# Side-chain changes in a nanobody against a Micrococcus DUF6318 family protein

Target, a DUF6318 family protein from Micrococcus (possibly a single domain): MPKPEMPAAMKEETKEGAEAAIRYFWEATYFLQQTGEPQPLQEVSGKTCKFCEQYKQSMTGLYENDGWMSGDGPSITSMATQPSTDGYIATLLIDLSPETARDSKGKILPGGEVSASPESPWIAELSYSSDLGHWVVDSMTLESPAG

Starting nanobody, numbered sequentially: QVQLQESGGGLVMTGGSLRLSCAVSGRTFGIYAMAWFRQAPGKEREFVSGMNWRDGSAYSADSVKDRFTISRDKTKNTVYLQMNSLKPEDTAVYYCAAFLGPFPLVLLSPKNVDYWGQGTQVTVSS

This is the structural model for those sequences.
Amino acid sequence: MPKPEMPAAMKEETKEGAEAAIRYFWEATYFLQQTGEPQPLQEVSGKTCKFCEQYKQSMTGLYENDGWMSGDGPSITSMATQPSTDGYIATLLIDLSPETARDSKGKILPGGEVSASPESPWIAELSYSSDLGHWVVDSMTLESPAG
Amino acid sequence: QVQLQESGGGLVMTGGSLRLSCAVSGRTFGIYAMAWFRQAPGKEREFVSGMNWRDGSAYSADSVKDRFTISRDKTKNTVYLQMNSLKPEDTAVYYCAAFLGPFPLVLLSPKNVDYWGQGTQVTVSS
């Protein structure tokens, strides 16, 4: 599985750059899930992103115990991006594919199945890091569709 | 802002049964999974049983899977833990926990809990 590369657009302090960071974030999440390699996700993770830390810890723990995940990954089906005080906030609909945690021999771990989540609603918060020279995700949270 | 309140703990004899309840309130839509953890004196919190909040599937730790059953009442936003055939080693404070991230139940741990309840004591006497 090829390592995702940070898109050039993500380095530009624009709305399109923030949107590119969101797409890269989900590619990086899927890469970590499929390979155990956290670096792409770390690159796009802001210091306050609780989801980023929880996901890294969970996948690292799985791979350290010779496990792995199978699945087809997330798909962004809707993105609406608005300015915020510190950058951008985006509302997303994500189709989350079925995912299965497995042992080294490919057998399904007990409690390892996650069913599909079509049109799952998420809120992303993004800021541009001048120190890093690109956008980062400060928050990625599952939300209620109507409040 | 999710609030969790456990109830149903108490003193019970070996072989007895208890049902714990966890009332879930506040902004509950985003919950992906609910689980029960426990902490015995001098030990770390450990996973007991968890449930995917959307599809109702459940997973329990091997040490309790034949004796404990997690269930829910979505109309009351309440999660239950039915504990049967209780043993002295089940003595612990039991915590309700909520998870906002989409993790397989086998990967739930104290480190990825988003909200904790205050706990309810279960004491199993011989």
């Amino acid at each position: 599985m090829p390592k995702p590369e940070m898109p050039a657009a993500m380095k530009e302090e624009t709305k399109e750059g923030a949107e590119a960071a969101i797409r890269y974030f989900w590619e990086a999440t899927y890469f970590l899930q499929q390979t155990g390699e956290p670096q792409p996700l770390q690159e796009v993770s802001g210091k306050t992103c609780k989801f980023c830390e929880q996901y890294k810890q969970s996948m690292t723990g799985l791979y350290e115990n010779d496990g792995w995940m199978s699945g087809d990954g997330p798909s962004i089906t809707s993105m609406a991006t608005q300015p915020s005080t510190d950058g951008y906030i985006a509302t997303l609909l994500i189709d989350l594919s079925p995912e299965t945690a497995r042992d080294s021999k490919g057998k399904i771990l007990p409690g390892g199945e996650v069913s599909a989540s079509p049109e799952s609603p998420w809120i992303a918060e993004l800021s541009y890091s001048s120190d890093l020279g690109h956008w980062v995700v400060d928050s990625m949270t599952l939300e209620s569709p109507a409040g | 802002q999710v609030q969790l309140q456990e109830s149903g703990g108490g003193l019970v004899m070996t072989g007895g049964s208890l049902r714990l309840s966890c009332a879930v309130s506040g902004r509950t839509f985003g919950i992906y999974a609910m689980a029960w953890f426990r902490q015995a004196p001098g030990k770390e919190r450990e996973f007991v049983s968890g449930m995917n909040w959307r599809d109702g599937s459940a997973y329990s730790a091997d040490s309790v899977k034949d004796r404990f059953t997690i269930s829910r009442d979505k109309t009351k936003n309440t999660v239950y833990l039915q504990m049967n055939s209780l043993k002295p080693e089940d003595t612990a404070v039991y915590y309700c926990a909520a998870f906002l991230g989409p993790f397989p139940l086998v990967l739930l741990s104290p480190k990825n809990v988003d909200y904790w309840g205050q706990g309810t004591q279960v004491t199993v006497s011989s």

All structures and binding effects described here were computed rather than measured.

## CDR3 and its neighbouring loops

Round 1 put glycine in place of the binder's Leu107, a CDR3 residue that rested against target Leu62. The variant was predicted to be a worse binder than the template, the best design so far. It could not be placed reliably on the target, plausibly because a hydrophobic contact had been removed.

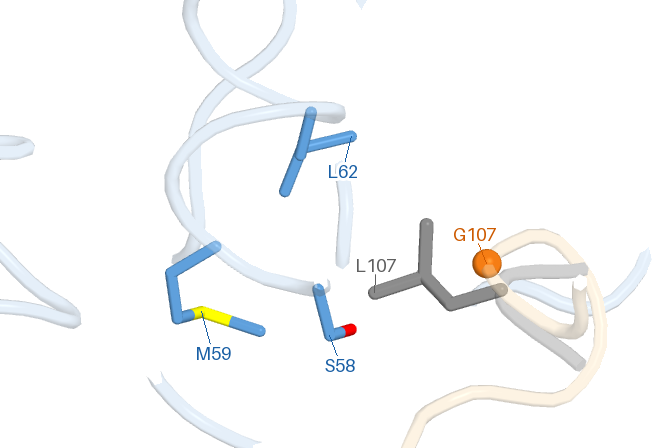
Glycine in place of Leu107 near target Ser58, Met59 and Leu62, with the old side chain gray, the new residue orange and the target blue. Here and below, any dashes link polar atoms that lie close in one sampled model; some don't hold up in repeat predictions, and the text doesn't count them.

Round 2 tried lysine in place of the same Leu107. This change greatly hindered predicted binding. No dependable pose emerged; a charged group probably suited the nonpolar Leu62 poorly.

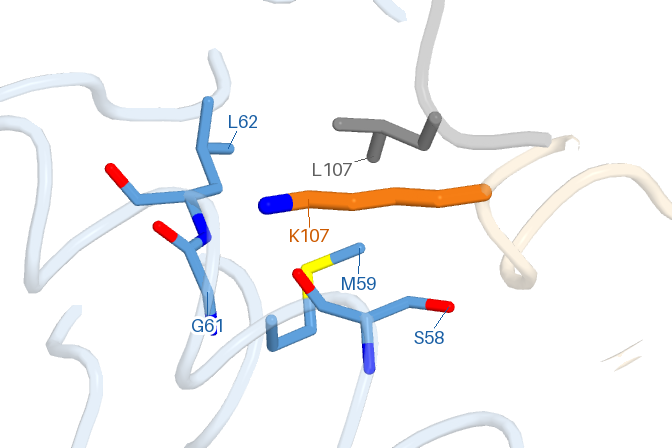
Lysine in place of Leu107, overlaid on the template's pose, near target Met59 and Leu62.

Round 3 combined glutamate in place of Pro102, which touched target Phe51 and Trp122, with glycine in place of Val106, which lay against target Gly111 and shared a backbone hydrogen bond with it. The variant was modelled to bind the target worse. Its position was uncertain, and either change could have cost packing or loosened CDR3.

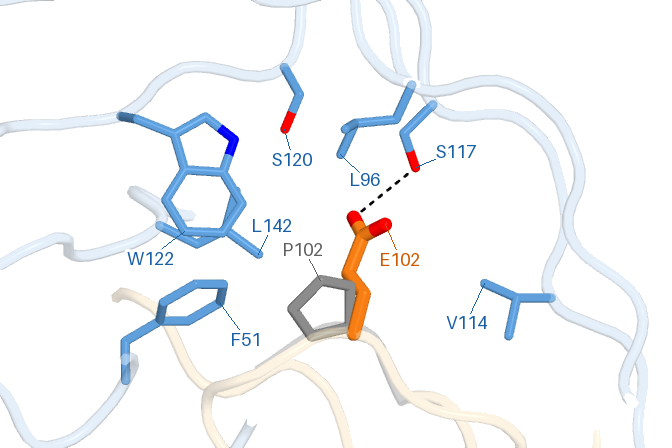
Glutamate in place of Pro102, near target Phe51, Leu96 and Trp122.

Round 4 put glutamate in place of CDR1 Tyr32, which grazed target Val114, and glycine in place of CDR2 Tyr59, which covered target Pro110 and Gly111. In predicted binding, the advantage went to the template. No reliable complex was obtained. Losing the ring against proline was a plausible cause, although the changes were not separated.

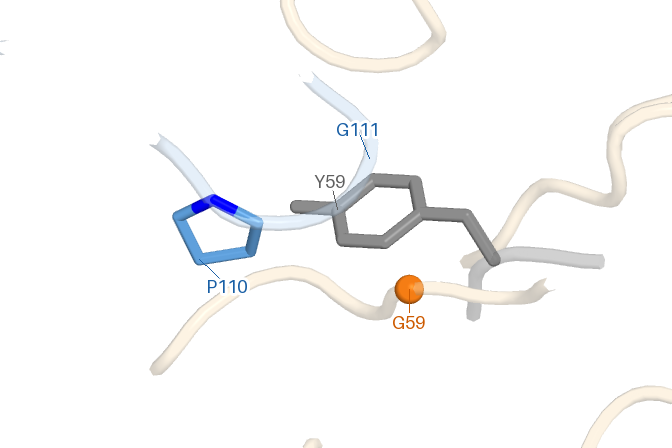
Glycine in place of Tyr59, near target Pro110 and Gly111.

Round 5 introduced leucine in place of CDR1 Phe29, which contacted target Ser144. The variant was predicted to be about as good a binder as the template, which was retained. Leu29 made no lasting contact. Binder Val106 gained packing against target Leu109, while hydrogen bonds from binder Asp55 to target Ser115 and from the binder's Asn112 backbone to target Gln54 disappeared. The aromatic ring appeared dispensable.

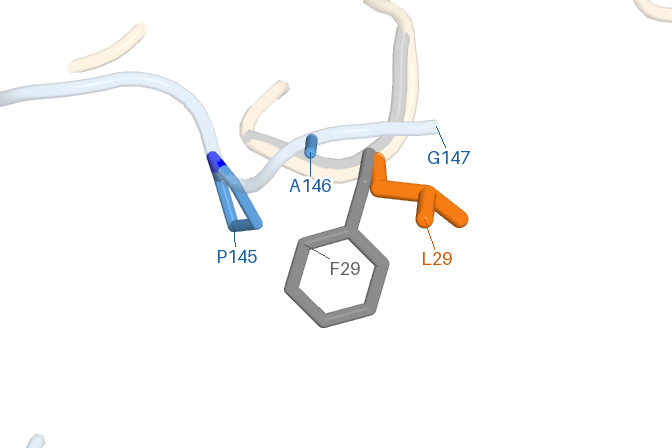
Leucine in place of Phe29, with the old binder overlaid on the new pose, near target Pro145, Ala146 and Gly147.

Round 6 paired threonine in place of Asp55, the partner of target Ser115, with tyrosine in place of Val113, which brushed target Gln54. Together they severely hindered modelled binding. Without a trustworthy pose, the lost carboxylate and the added bulk could not be distinguished as causes.

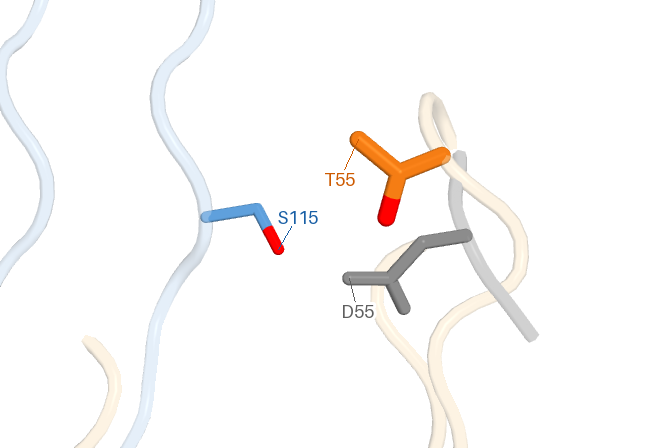
Threonine in place of Asp55, near target Ser115.

Round 7 placed arginine in place of Pro102, the neighbour of target Phe51 and Trp122. The variant was predicted to bind the target better and became the template. On the target, Arg102 packed against Leu96 and Val114, hydrogen-bonded to the backbones of Ser97 and Ser115, and formed a salt bridge with Glu99. Its aliphatic stem and charged tip apparently outweighed the loss of hydrogen bonds from binder Asp55 and Asp114. The same acidic neighbour may have disfavoured glutamate in round 3.

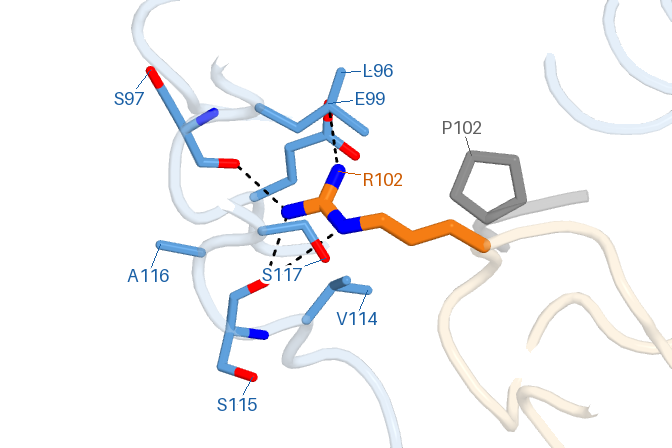
Arginine in place of Pro102, near target Leu96, Ser97, Glu99, Val114 and Ser115.

## The target's Gly111 loop and Gln54 helix

Round 8 put glycine in place of Val106, tyrosine in place of Leu107 and phenylalanine in place of Asn112. On the target, the valine had touched Leu109 and Gly111, the leucine Leu62, and the asparagine Gln54 and Ser58. Computed binding favoured the template by a wide margin. The variant had no convincing pose, perhaps because loop and helix contacts were disturbed together.

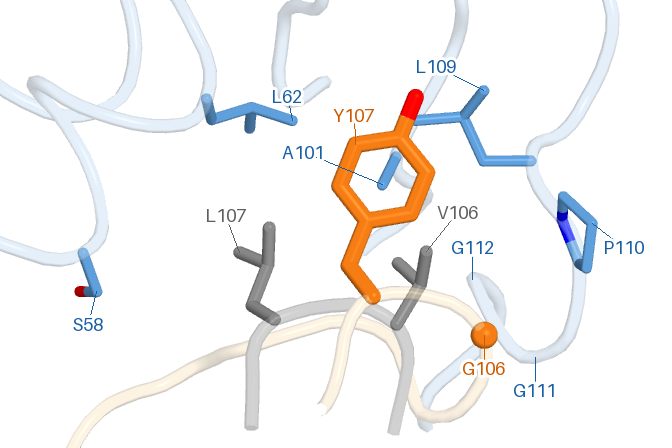
Glycine in place of Val106 and tyrosine in place of Leu107, near target Leu62, Leu109 and Gly111.

Round 9 combined aspartate in place of Tyr59, which lay on target Pro110 and Gly111, with isoleucine in place of Val113, which skimmed target Lys50 and Gln54. The variant was predicted to be a far worse binder than the template. Its contacts could not be established. Since isoleucine resembles valine, suspicion fell on losing Tyr59, as in round 4, though neither round isolated it.

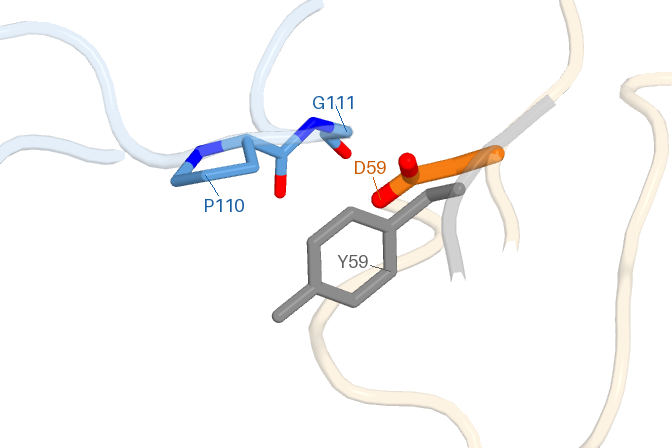
Aspartate in place of Tyr59, near target Pro110 and Gly111.

Round 10 introduced glutamine in place of both Gly30 and Gly101, binder residues without persistent target contacts. The pair helped predicted binding and was carried forward. Gln101 packed against target Phe51, while Gln30 only just reached target Glu143. Filling space beside Phe51 may have contributed, but neither change was tested alone.

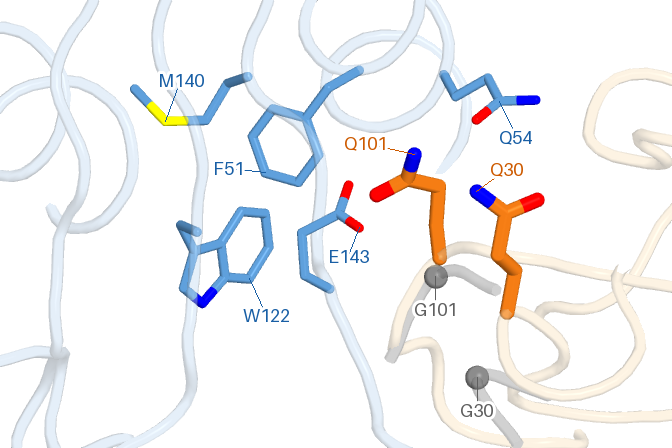
Glutamine in place of Gly101 and Gly30, near target Phe51, Gln54 and Glu143.

Round 11 put aspartate in place of Ser57, glycine in place of Phe99 and methionine in place of Val106. Of these binder residues, only Val106 had steadily engaged the target, at Gly111. The variant was modelled to bind better, and all three changes were kept. Met106 preserved the backbone hydrogen bond and spread across target Leu109, Pro110 and Gly111. Target Gln54 gained a hydrogen bond with binder Asp114 and lost one with the Asn112 backbone. Methionine's reach offered a likely explanation, although Asp57 and Gly99, still without steady contacts, could have acted indirectly.

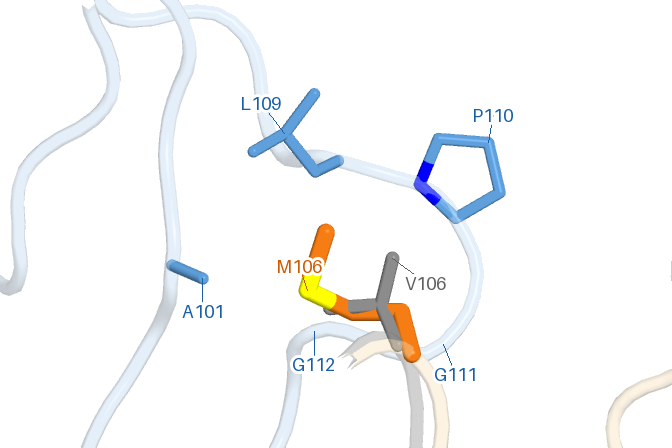
Methionine in place of Val106, near target Leu109, Pro110 and Gly111.

## The centre of CDR3 and its surroundings

Round 12 tried leucine in place of both Phe29 and Tyr32, with methionine in place of Pro104. The Phe29 backbone had hydrogen-bonded to target Ser144, Tyr32 had lightly touched target Val114, and Pro104 had nestled against target Met69, Gly112 and Val114. The template held a large advantage in predicted binding. No secure pose was found. Leucine at 29 had been tolerated earlier, which pointed toward the other two changes.

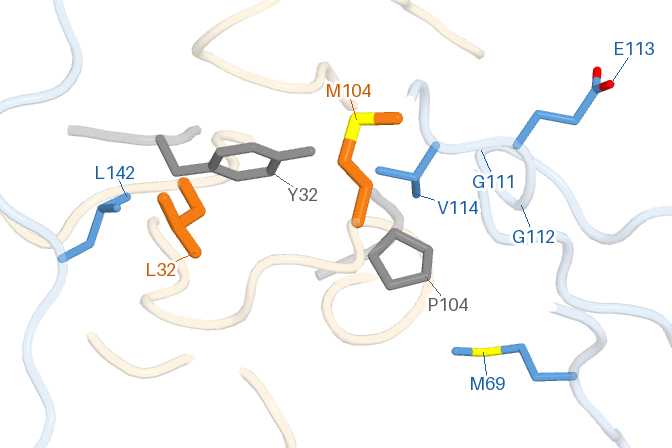
Methionine in place of Pro104 and leucine in place of Tyr32, near target Met69, Gly112 and Val114.

Round 13 put leucine in place of both Pro104 and Phe103, the latter lying along target Gln54, Tyr55 and Ser58. The variant was predicted to be a much worse binder than the template. The pose shifted: Leu103 occupied the proline's former site, and Leu104 moved to target Gly111. Despite new CDR1 contacts with target Leu142, binder Tyr59, Gln101 and Met106 lost their packing against target Gly111, Phe51 and Leu109, respectively. Proline's rigidity may have been holding CDR3 in register.

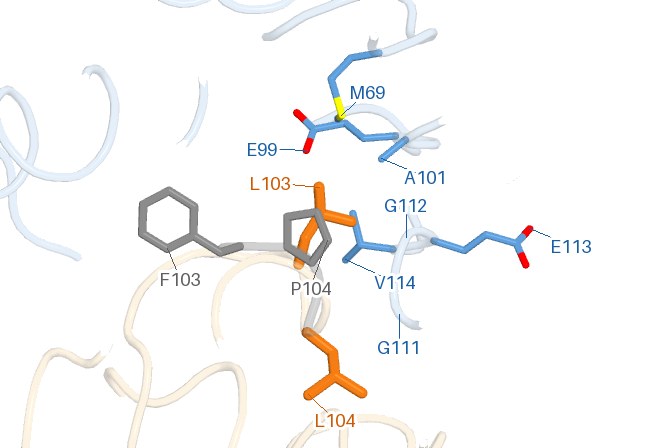
Leucine in place of Phe103 and Pro104, near target Met69, Gly111, Gly112 and Val114.

Round 14 paired leucine in place of Phe103, on the target helix, with histidine in place of binder Lys111, which scarcely reached target Gln54 and Gln57. These changes helped computed binding and were adopted. Leu103 stayed against target Tyr55 and Ser58, while His111 packed against target Gln57 and hydrogen-bonded to Ser58. Binder Gln101 also reached target Tyr55, and Gln30 hydrogen-bonded to the backbone of target Leu142. Closer fitting along the helix may explain the gain, though neither change was isolated. Tolerance of Leu103 suggested that round 13 had suffered mainly from losing Pro104.

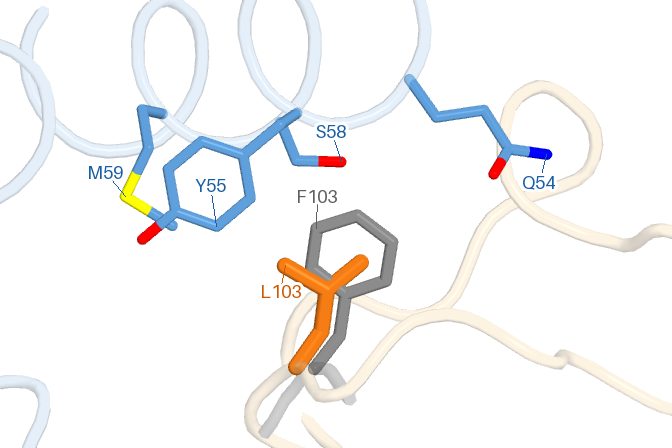
Leucine in place of Phe103, near target Gln54, Tyr55 and Ser58.

Round 15 combined arginine in place of Pro104, beside target Met69, Gly112 and Val114, with tyrosine in place of binder Asp114, which made a salt bridge with target Lys50 and a hydrogen bond with Gln54. The variant was predicted to bind far worse and was dropped. Its placement was unreliable; charge in a nonpolar site and a broken salt bridge were both plausible causes.

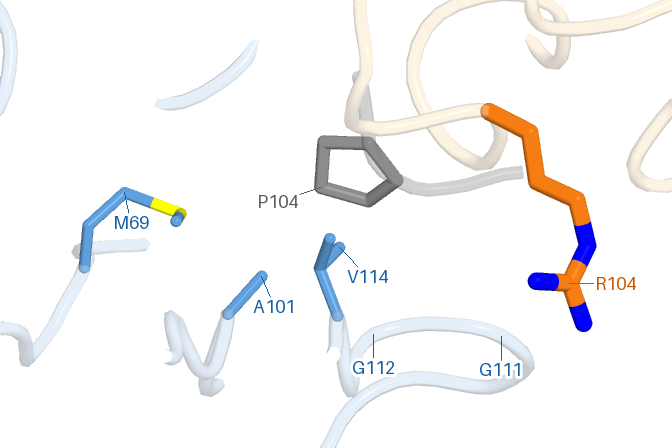
Arginine in place of Pro104, near target Met69, Gly112 and Val114.

## The whole interface

The round 14 design was the best overall, with a confidently modelled interface and far better predicted binding than the starting nanobody.

Final sequence: QVQLQESGGGLVMTGGSLRLSCAVSGRTFQIYAMAWFRQAPGKEREFVSGMNWRDGDAYSADSVKDRFTISRDKTKNTVYLQMNSLKPEDTAVYYCAAGLQRLPLMLLSPHNVDYWGQGTQVTVSS

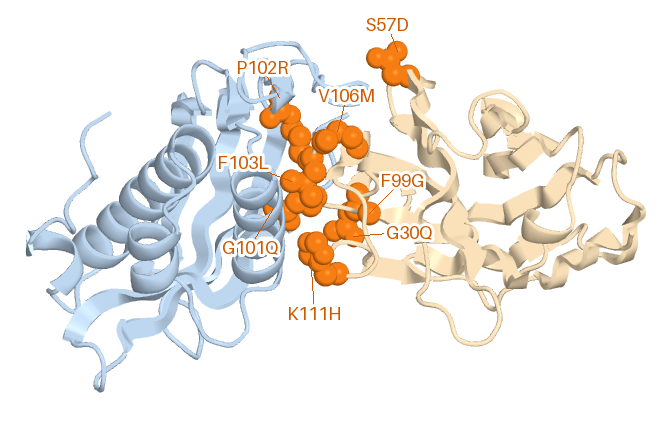
The final complex, with the target pale blue, the binder pale orange and side chains differing from the start as orange spheres.

The predictions favoured a CDR3 spanning the target's Gln54 helix and Gly111 loop. The clearest preferences were arginine at binder position 102, facing target Glu99, and leucine at 107, against target Leu62. Combined changes supported, less directly, a binder with glutamine at 101, a hydrophobic residue at 103, proline at 104, methionine at 106, hydrogen-bonding side chains at 111 and 112, aspartate at 114 and tyrosine at 59. Backbone hydrogen bonds from binder positions 105 and 106 to target Gly111 completed this arrangement. The predictions argued against glycine or lysine at 107 and disfavoured every combination that replaced the binder's Tyr32, Asp55, Tyr59, Pro104, Asn112, Val113 or Asp114, or put glycine at 106.